Engineer: The target is a helix-turn-helix domain protein from Microbacterium: MTITATGEHALLTIDEVATELRRTPASVRWLIQDGQLKSGKLGGRRLIRRSDLNAWIEAAFAEAG

The starting antibody Fv, numbered sequentially along each chain, is: VH: QVQLVQSGAEVKKPGSSVKVSCKASGGSLSENVISWVRQAPGQGLEWMGWILSSESQTNYAQKFQGRVIITADESSNTAYMELNSLKSEDTAVYYCAKDPGEKDSRGGTLLNFAFDIWGQGTMVTVSS VL: DIVLTQTPLSLPVSLGDQASISCRSSQSLLHYFGETFLHWYLQKPGQSPKLLIYKVSNRFSGVPDRFSGSGSGTDFTLKISRVEAEDLGVYFCSQDTYTPQITFGAGTKLELK

The predicted pose of the binder on its target:
């Protein structure tokens, strides 16, 4: 496996986020709808900033349970 | 309890195609990943690809990319695997298997490929 | 691709023996969520594989407590404390650390001496 270093402003599709989080695309869309994961539209595509994904991941690891 | 029942054994000539079905009962396949795994005689297990039909999402192992087509028909609760351009080395038992549909502590569905339910297997023999 | 190497390929035993099967990964299976997606299956002659252990050490429903899994990183072990006749067959490990790709070990045949 190659670890790819990307900037905080790198943009990910829902499918790419789902793969990285080991979730279905439906569950990622639910996180967005629920307000847990910030996203935006660019050129008619829903995208997630790497920095927002990292913040969500960090919040998950900070929780006691 | 979900069960996966596969179509019967097939004998094929080299260069032809085979399409194996995998019908789920006791539950819907739409929100589960259905994987296809094969096993040549006396050999180990080899993952071919999977489908998540509710998202129309498929993924194939690189070895089979371009030869395998995995589909699903939600109305019949059946997944299919089609393997084209058959060779003698494609002689194997073909299995379908499903993921458990695990959820994390935040209620999100996890992808976990610890296949808890397997079909009975379909023997495909490729000989001239 | 992540390669899983199982040892031994054949493990002859007497009933009542302890058995130990190794699965070694070509790279660490630690996911950044802290989970390890390494699983074990038993395939008896003429049957489909059956899930035994998921995520390293969790016994699947109905699996006897004589089966246990352990390990981390690259080295994983399945142990059977007292082999019974129904435990004979081929054991496979599998991993799905970086979806969508899934790989299996080549198998370890547990057989009577």
């Amino acid at each position: 496996m190659t670890i790819t270093a990307t900037g905080e402003h790198a943009l990910l599709t829902i499918d790419e986020v789902a793969t990285e989080l080991r979730r279905t695309p439906a569950s990622v869309r639910w996180l967005i709808q629920d307000g847990q994961l910030k996203s935006g539209k660019l050129g008619g595509r829903r995208l997630i900033r790497r920095s927002d994904l990292n913040a969500w991941i960090e919040a998950a690891f900070a929780e006691a349970g | 309890q979900v069960q996966l029942v596969q179509s019967g054994a097939e004998v094929k000539k080299p260069g032809s195609s085979v399409k194996v079905s995998c019908k789920a009962s006791g539950g819907s396949l739409s929100e589960n990943v259905i994987s296809w795994v094969r096993q040549a005689p006396g050999q180990g297990l080899e993952w071919m690809g999977w489908i998540l039909s509710s998202e129309s999402q498929t993924n194939y192992a690189q070895k089979f990319q371009g030869r395998v087509i995995i589909t699903a028909d939600e109305s019949s609760n059946t997944a299919y695997m089609e393997l084209n351009s058959l060779k003698s080395e494609d002689t194997a038992v073909y299995y379908c298997a499903k993921d458990p549909g695990e959820k994390d502590s935040r209620g999100g569905t996890l992808l976990n490929f610890a296949f808890d339910i397997w079909g009975q297997g379909t023997m495909v023999t490729v000989s001239s | 691709d992540i390669v899983l190497t199982q040892t031994p390929l054949s493990l002859p035993v007497s009933l009542g023996d302890q058995a130990s099967i190794s699965c070694r990964s070509s790279q660490s299976l630690l996911h950044y969520f802290g989970e390890t997606f390494l699983h074990w299956y038993l395939q008896k002659p003429g049957q489909s594989p059956k899930l035994l252990i998921y995520k390293v050490s969790n016994r699947f429903s109905g699996v006897p407590d004589r089966f246990s899994g352990s390990g981390s990183g690259t080295d994983f072990t399945l142990k059977i404390s007292r082999v019974e006749a129904e435990d004979l067959g081929v054991y496979f490990c599998s991993q799905d650390t970086y979806t969508p790709q899934i790989t299996f070990g080549a198998g370890t045949k547990l057989e009577l001496k």

Analyst: All structures and binding effects here are predicted by computation rather than measured in a laboratory.

Engineer: The first mutant combines VL Phe33Tyr and Tyr98Leu. Phe33 rests against target Leu21, Ile57 and Phe61, while Tyr98 grazes target Arg22. What happens?

Analyst: The predicted effect is negative, so the starting sequence remains the working design. No reliable pose emerges. A hydroxyl may suit that hydrophobic patch poorly, but either mutation could be responsible.

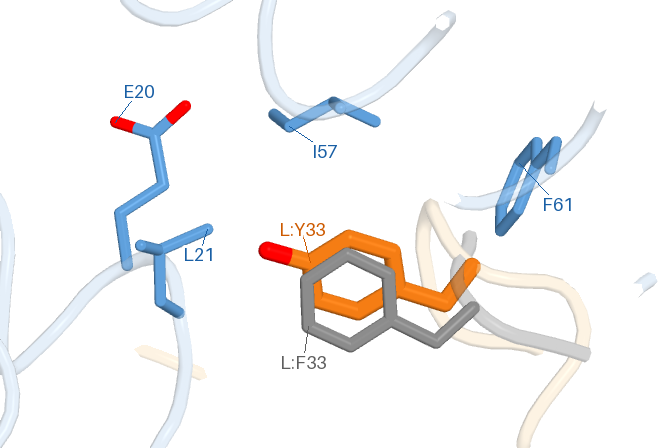
VL Phe33Tyr, with the old side chain gray, the new one orange, and target Glu20, Leu21, Ile57 and Phe61 blue. Each close-up shows one of several predicted models, with close polar atoms joined by dashes; the text counts only contacts that most of the models share.

Engineer: What about VH Asp104Arg with Leu111Gln? Asp104 forms a salt bridge with target Arg23. Leu111 lies against target Arg22 and Arg23, and its backbone hydrogen-bonds to Arg22.

Analyst: The prediction is negative, with no dependable placement. Charge reversal could repel Arg23, and glutamine may sacrifice nonpolar packing.

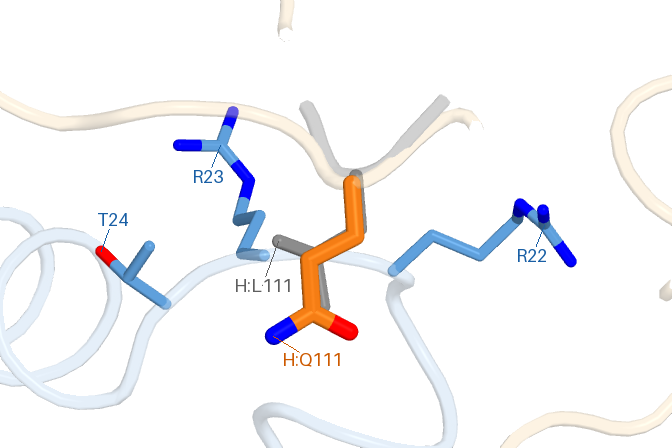
VH Leu111Gln beside target Arg22, Arg23 and Thr24.

Engineer: Suppose that leucine changes through VH Leu111Ile, alongside VL Tyr32Asp? Tyr32 touches target Glu20 and Ile57.

Analyst: That pair has a negative predicted effect and an uncertain pose. Aspartate might repel Glu20, or isoleucine's branching might disturb the backbone hydrogen bonds.

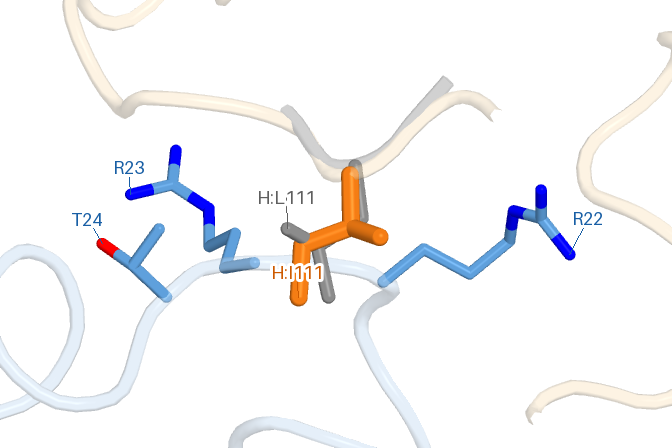
VH Leu111Ile near target Arg22, Arg23 and Thr24.

Engineer: And VL Tyr32Trp at that same site, with VH Asn112Arg? Asn112 only brushes target Arg22.

Analyst: The predicted effect is again negative, and the contacts are unresolved. Tryptophan may be too bulky, or the added positive charge unwelcome near Arg22.

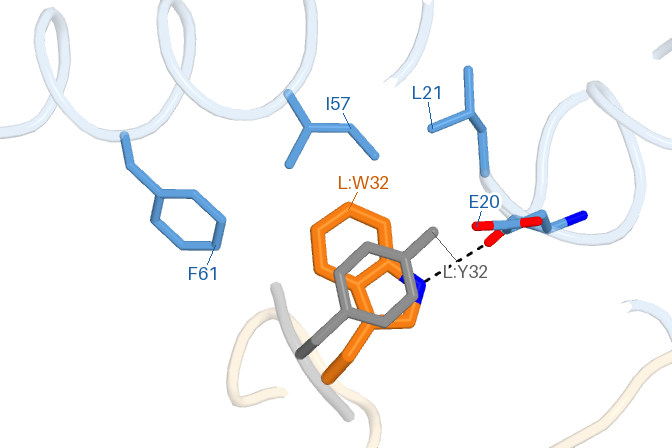
VL Tyr32Trp with target Glu20, Leu21, Ile57 and Phe61.

Engineer: How does VL Asp96Phe fare alone? Asp96 holds target Arg22 through a salt bridge and a backbone hydrogen bond.

Analyst: It comes out negative in the prediction, without a trustworthy pose. Arg22 probably needs its charge partner.

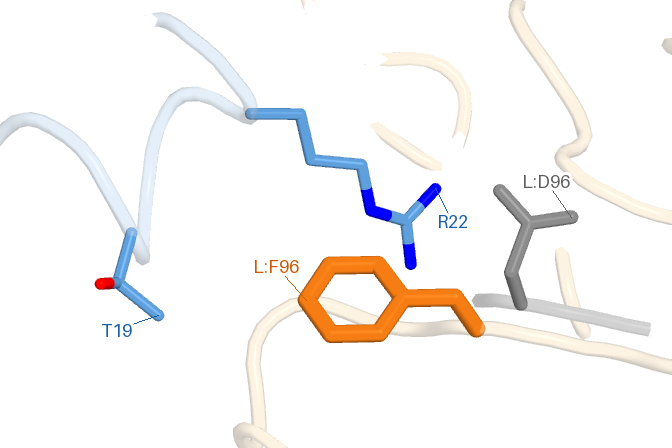
VL Asp96Phe beside target Thr19 and Arg22.

Engineer: Next is VH Leu110Arg with VL His31Thr. Leu110 skims target Leu21 and Arg22, and His31 leans on that arginine.

Analyst: Their predicted effect is negative, and no clear arrangement emerges. Another arginine could repel Arg22, while threonine may lose the ring's packing.

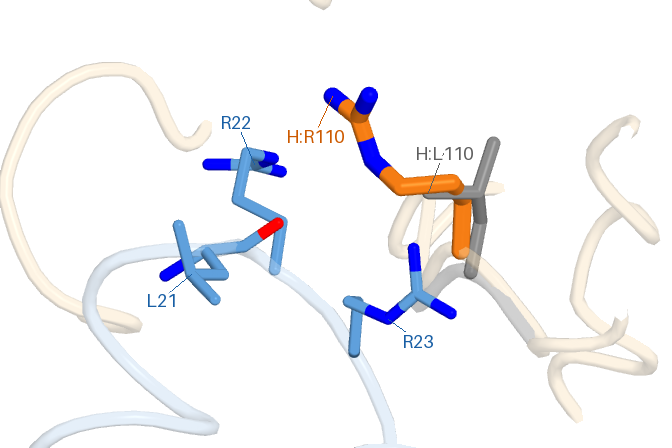
VH Leu110Arg near target Leu21, Arg22 and Arg23.

Engineer: What does VH Glu55Leu do? Glu55 touches target Pro25 and Ala26, hydrogen-bonds to Ala26's backbone and forms a salt bridge with target Arg29.

Analyst: The computed effect is negative, with the pose in doubt. Leucine can make neither polar interaction, a plausible cause.

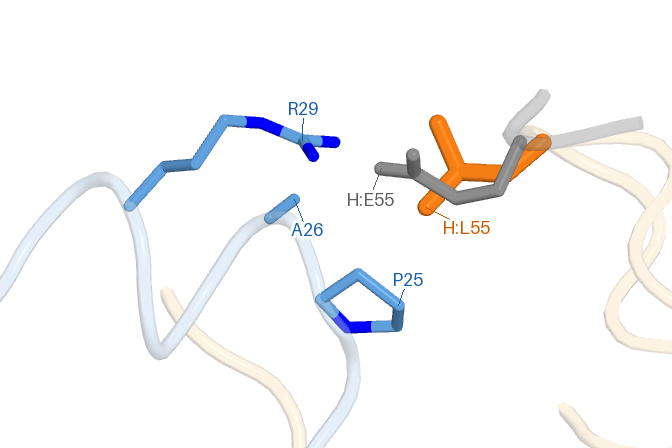
VH Glu55Leu with target Pro25, Ala26 and Arg29.

Engineer: And VL Asp96Pro, replacing the salt-bridge partner of target Arg22?

Analyst: The prediction is negative, and the complex cannot be placed reliably. Like phenylalanine, proline removes the charge, and it may also distort the loop.

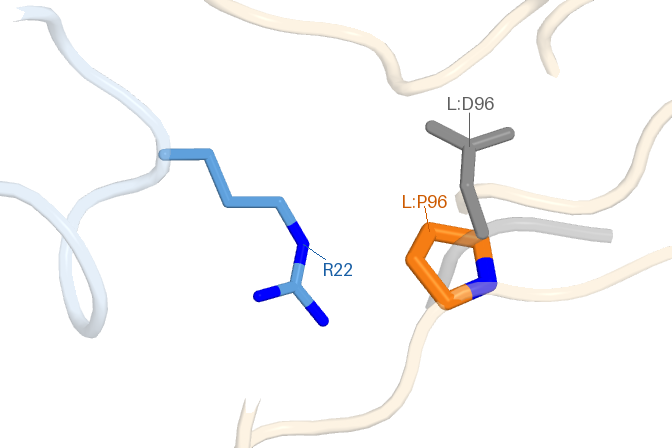
VL Asp96Pro beside target Arg22.

Engineer: What about VH Gly108Phe, in CDR-H3? The glycine scarcely reaches target Arg23 and Ser27.

Analyst: The predicted effect is strongly positive, and this mutant becomes the working design. Phe108 packs against target Ala26, Ser27 and Trp30, probably covering helix surface that glycine leaves exposed. VH Glu55, Arg106 and Leu110 also gain contacts with target Thr24, Trp30 and Arg23, respectively.

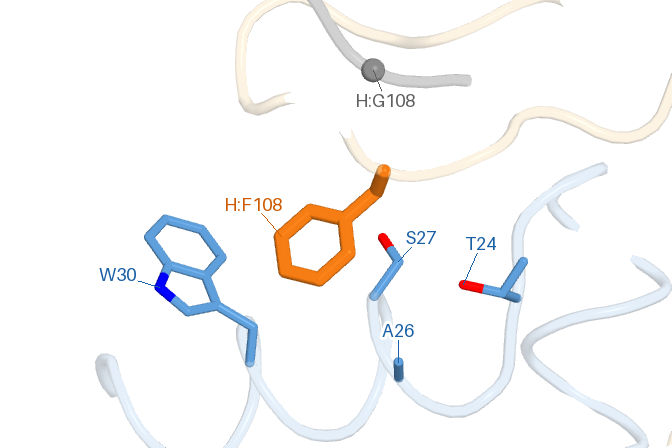
VH Gly108Phe near target Thr24, Ala26, Ser27 and Trp30, with the old binder overlaid on the new pose.

Engineer: On that background, how do VH Gln57Gly and VL Phe37Gln fare? Gln57 hydrogen-bonds to target Thr19 and touches Pro25, while Phe37 rests on target Arg22.

Analyst: Together they have a negative predicted effect. The pose shifts, Gly57 makes no lasting contact, and Gln37 still touches Arg22. VL Tyr32 gains a hydrogen bond to target Glu20, but VL Asp96 loses its bonds to Arg22, and VL Thr99 its bond to Thr19's backbone. Those losses likely outweigh the gain.

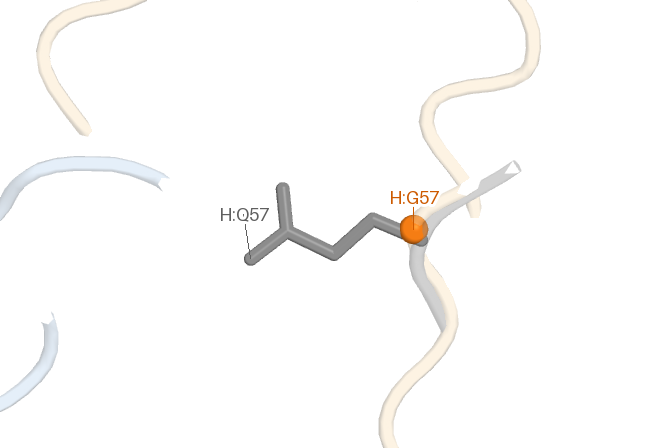
VH Gln57Gly, with the old binder overlaid on the new pose.

Engineer: Consider VH Leu111Phe with VL Asp96Leu. Both original residues bond to target Arg22, and Leu111 also touches target Arg23.

Analyst: The predicted effect is strongly negative, leaving no credible pose. Losing the acid again seems costly, and the larger ring may add crowding.

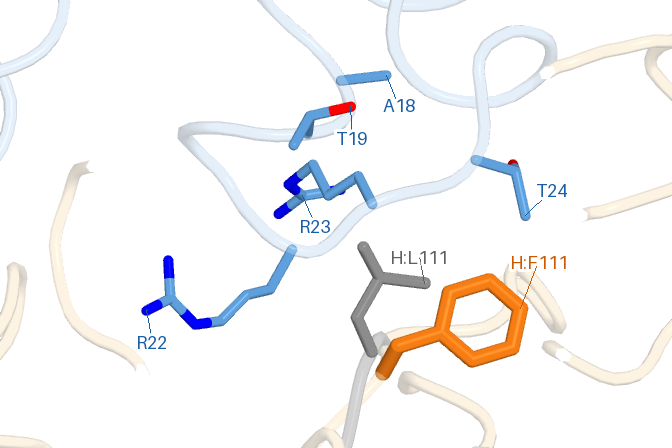
VH Leu111Phe with target Ala18, Thr19, Arg22, Arg23 and Thr24.

Engineer: What about VH Gln57Leu and Leu110Ile? Gln57 contacts target Thr19 and Pro25, and Leu110 now lies against target Arg23.

Analyst: The prediction is positive, and both join the working design. Leu57 gives up the hydrogen bond and packs against target Asp15 and Pro25. Ile110 keeps the Arg23 contact, and VH Trp50 now meets Thr19. Better nonpolar packing may explain it, though neither mutation is isolated.

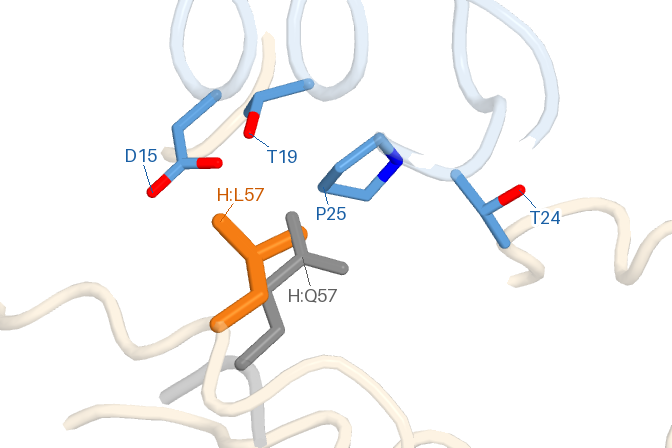
VH Gln57Leu beside target Asp15, Thr19, Thr24 and Pro25.

Engineer: And VH Phe108Tyr with VL Tyr32His? Phe108 covers target Ala26, Ser27 and Trp30. Tyr32 currently hydrogen-bonds to target Glu20 and touches Ile57.

Analyst: This mutant's predicted effect is negative. Tyr108 keeps the same partners, while His32 retains Ile57 but loses the Glu20 bond. That loss may matter, as could the added hydroxyl on Tyr108.

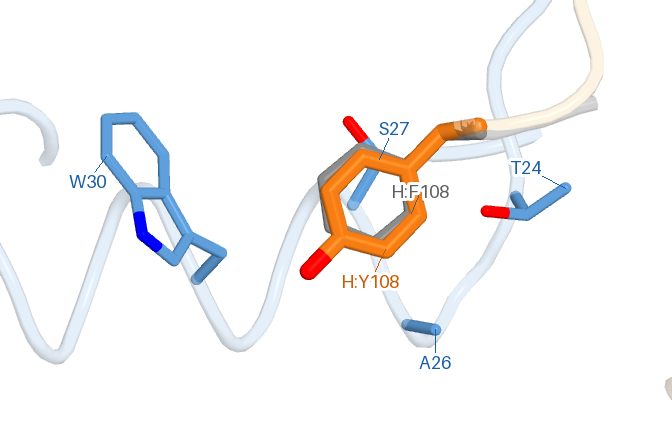
VH Phe108Tyr near target Thr24, Ala26, Ser27 and Trp30.

Engineer: What does VH Glu55Asp do? Glu55 lies along target Thr24, Pro25 and Ala26, bonding to Ala26 and Arg29.

Analyst: The predicted effect is roughly neutral, so glutamate stays. Aspartate keeps only the Pro25 contact and the bond to Ala26's backbone. Taken with leucine's result, this suggests that the hydrogen bond matters more than the salt bridge.

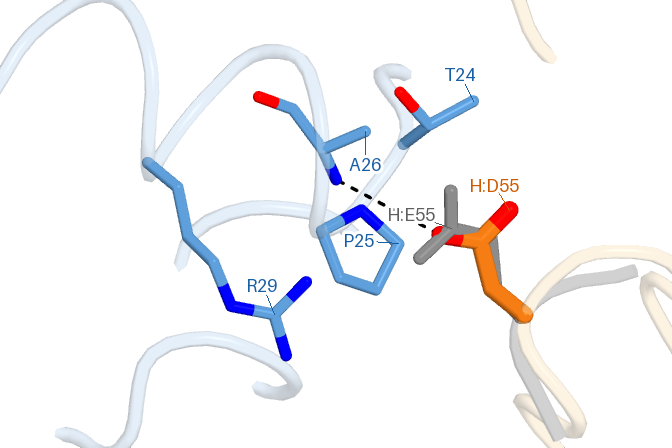
VH Glu55Asp with target Thr24, Pro25, Ala26 and Arg29.

Engineer: How about VH Thr109Leu with Ala114Tyr? Thr109 touches target Thr24, and Ala114 has no consistent target contact.

Analyst: The predicted effect is positive, and both are carried forward. Leu109 still meets Thr24, Tyr114 finds no stable target partner, and VH Glu55 loses its packing against target Thr24 and Ala26. These contacts do not explain the gain.

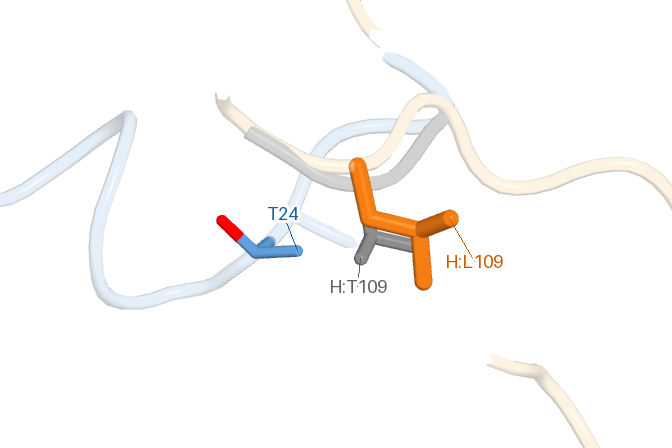
VH Thr109Leu beside target Thr24.

Engineer: Which design is best overall?

Analyst: It carries VH Gln57Leu, Gly108Phe, Thr109Leu, Leu110Ile and Ala114Tyr, has a confidently modelled interface, and is predicted to be far better than the start: VH: QVQLVQSGAEVKKPGSSVKVSCKASGGSLSENVISWVRQAPGQGLEWMGWILSSESLTNYAQKFQGRVIITADESSNTAYMELNSLKSEDTAVYYCAKDPGEKDSRGFLILNFYFDIWGQGTMVTVSS VL: DIVLTQTPLSLPVSLGDQASISCRSSQSLLHYFGETFLHWYLQKPGQSPKLLIYKVSNRFSGVPDRFSGSGSGTDFTLKISRVEAEDLGVYFCSQDTYTPQITFGAGTKLELK

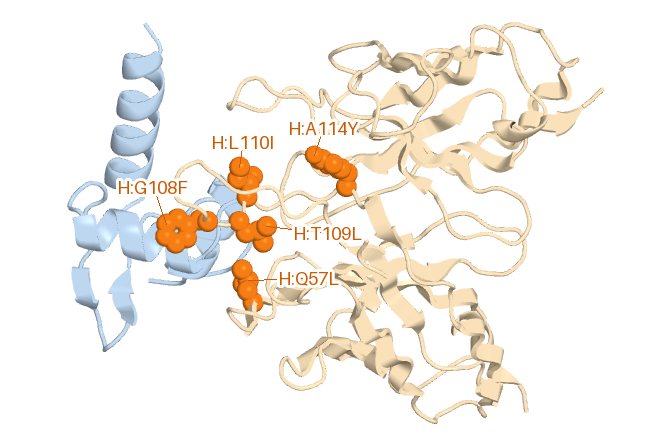
The final complex, with the target pale blue, the binder pale orange and the changed side chains as orange spheres.

Engineer: What does this target want from a binder?

Analyst: The predictions favor surrounding target Arg22 with an acid at VL 96, an aromatic ring at VL 37 and leucine at VH 111, whose backbone bonds to the target's. They favor phenylalanine at VH 108 against target Ala26, Ser27 and Trp30, the clearest single gain, and an acidic hydrogen-bond acceptor at VH 55 for Ala26's backbone.

Paired mutations give less certain support to aliphatic side chains at VH 57, 109 and 110, to VL Tyr32 facing target Glu20 and Ile57, and to VL Phe33 against target Leu21 and Phe61. The predictions argue against making VL 96 or VH 55 nonpolar and, more tentatively, against adding positive charge near target Arg22 and Arg23.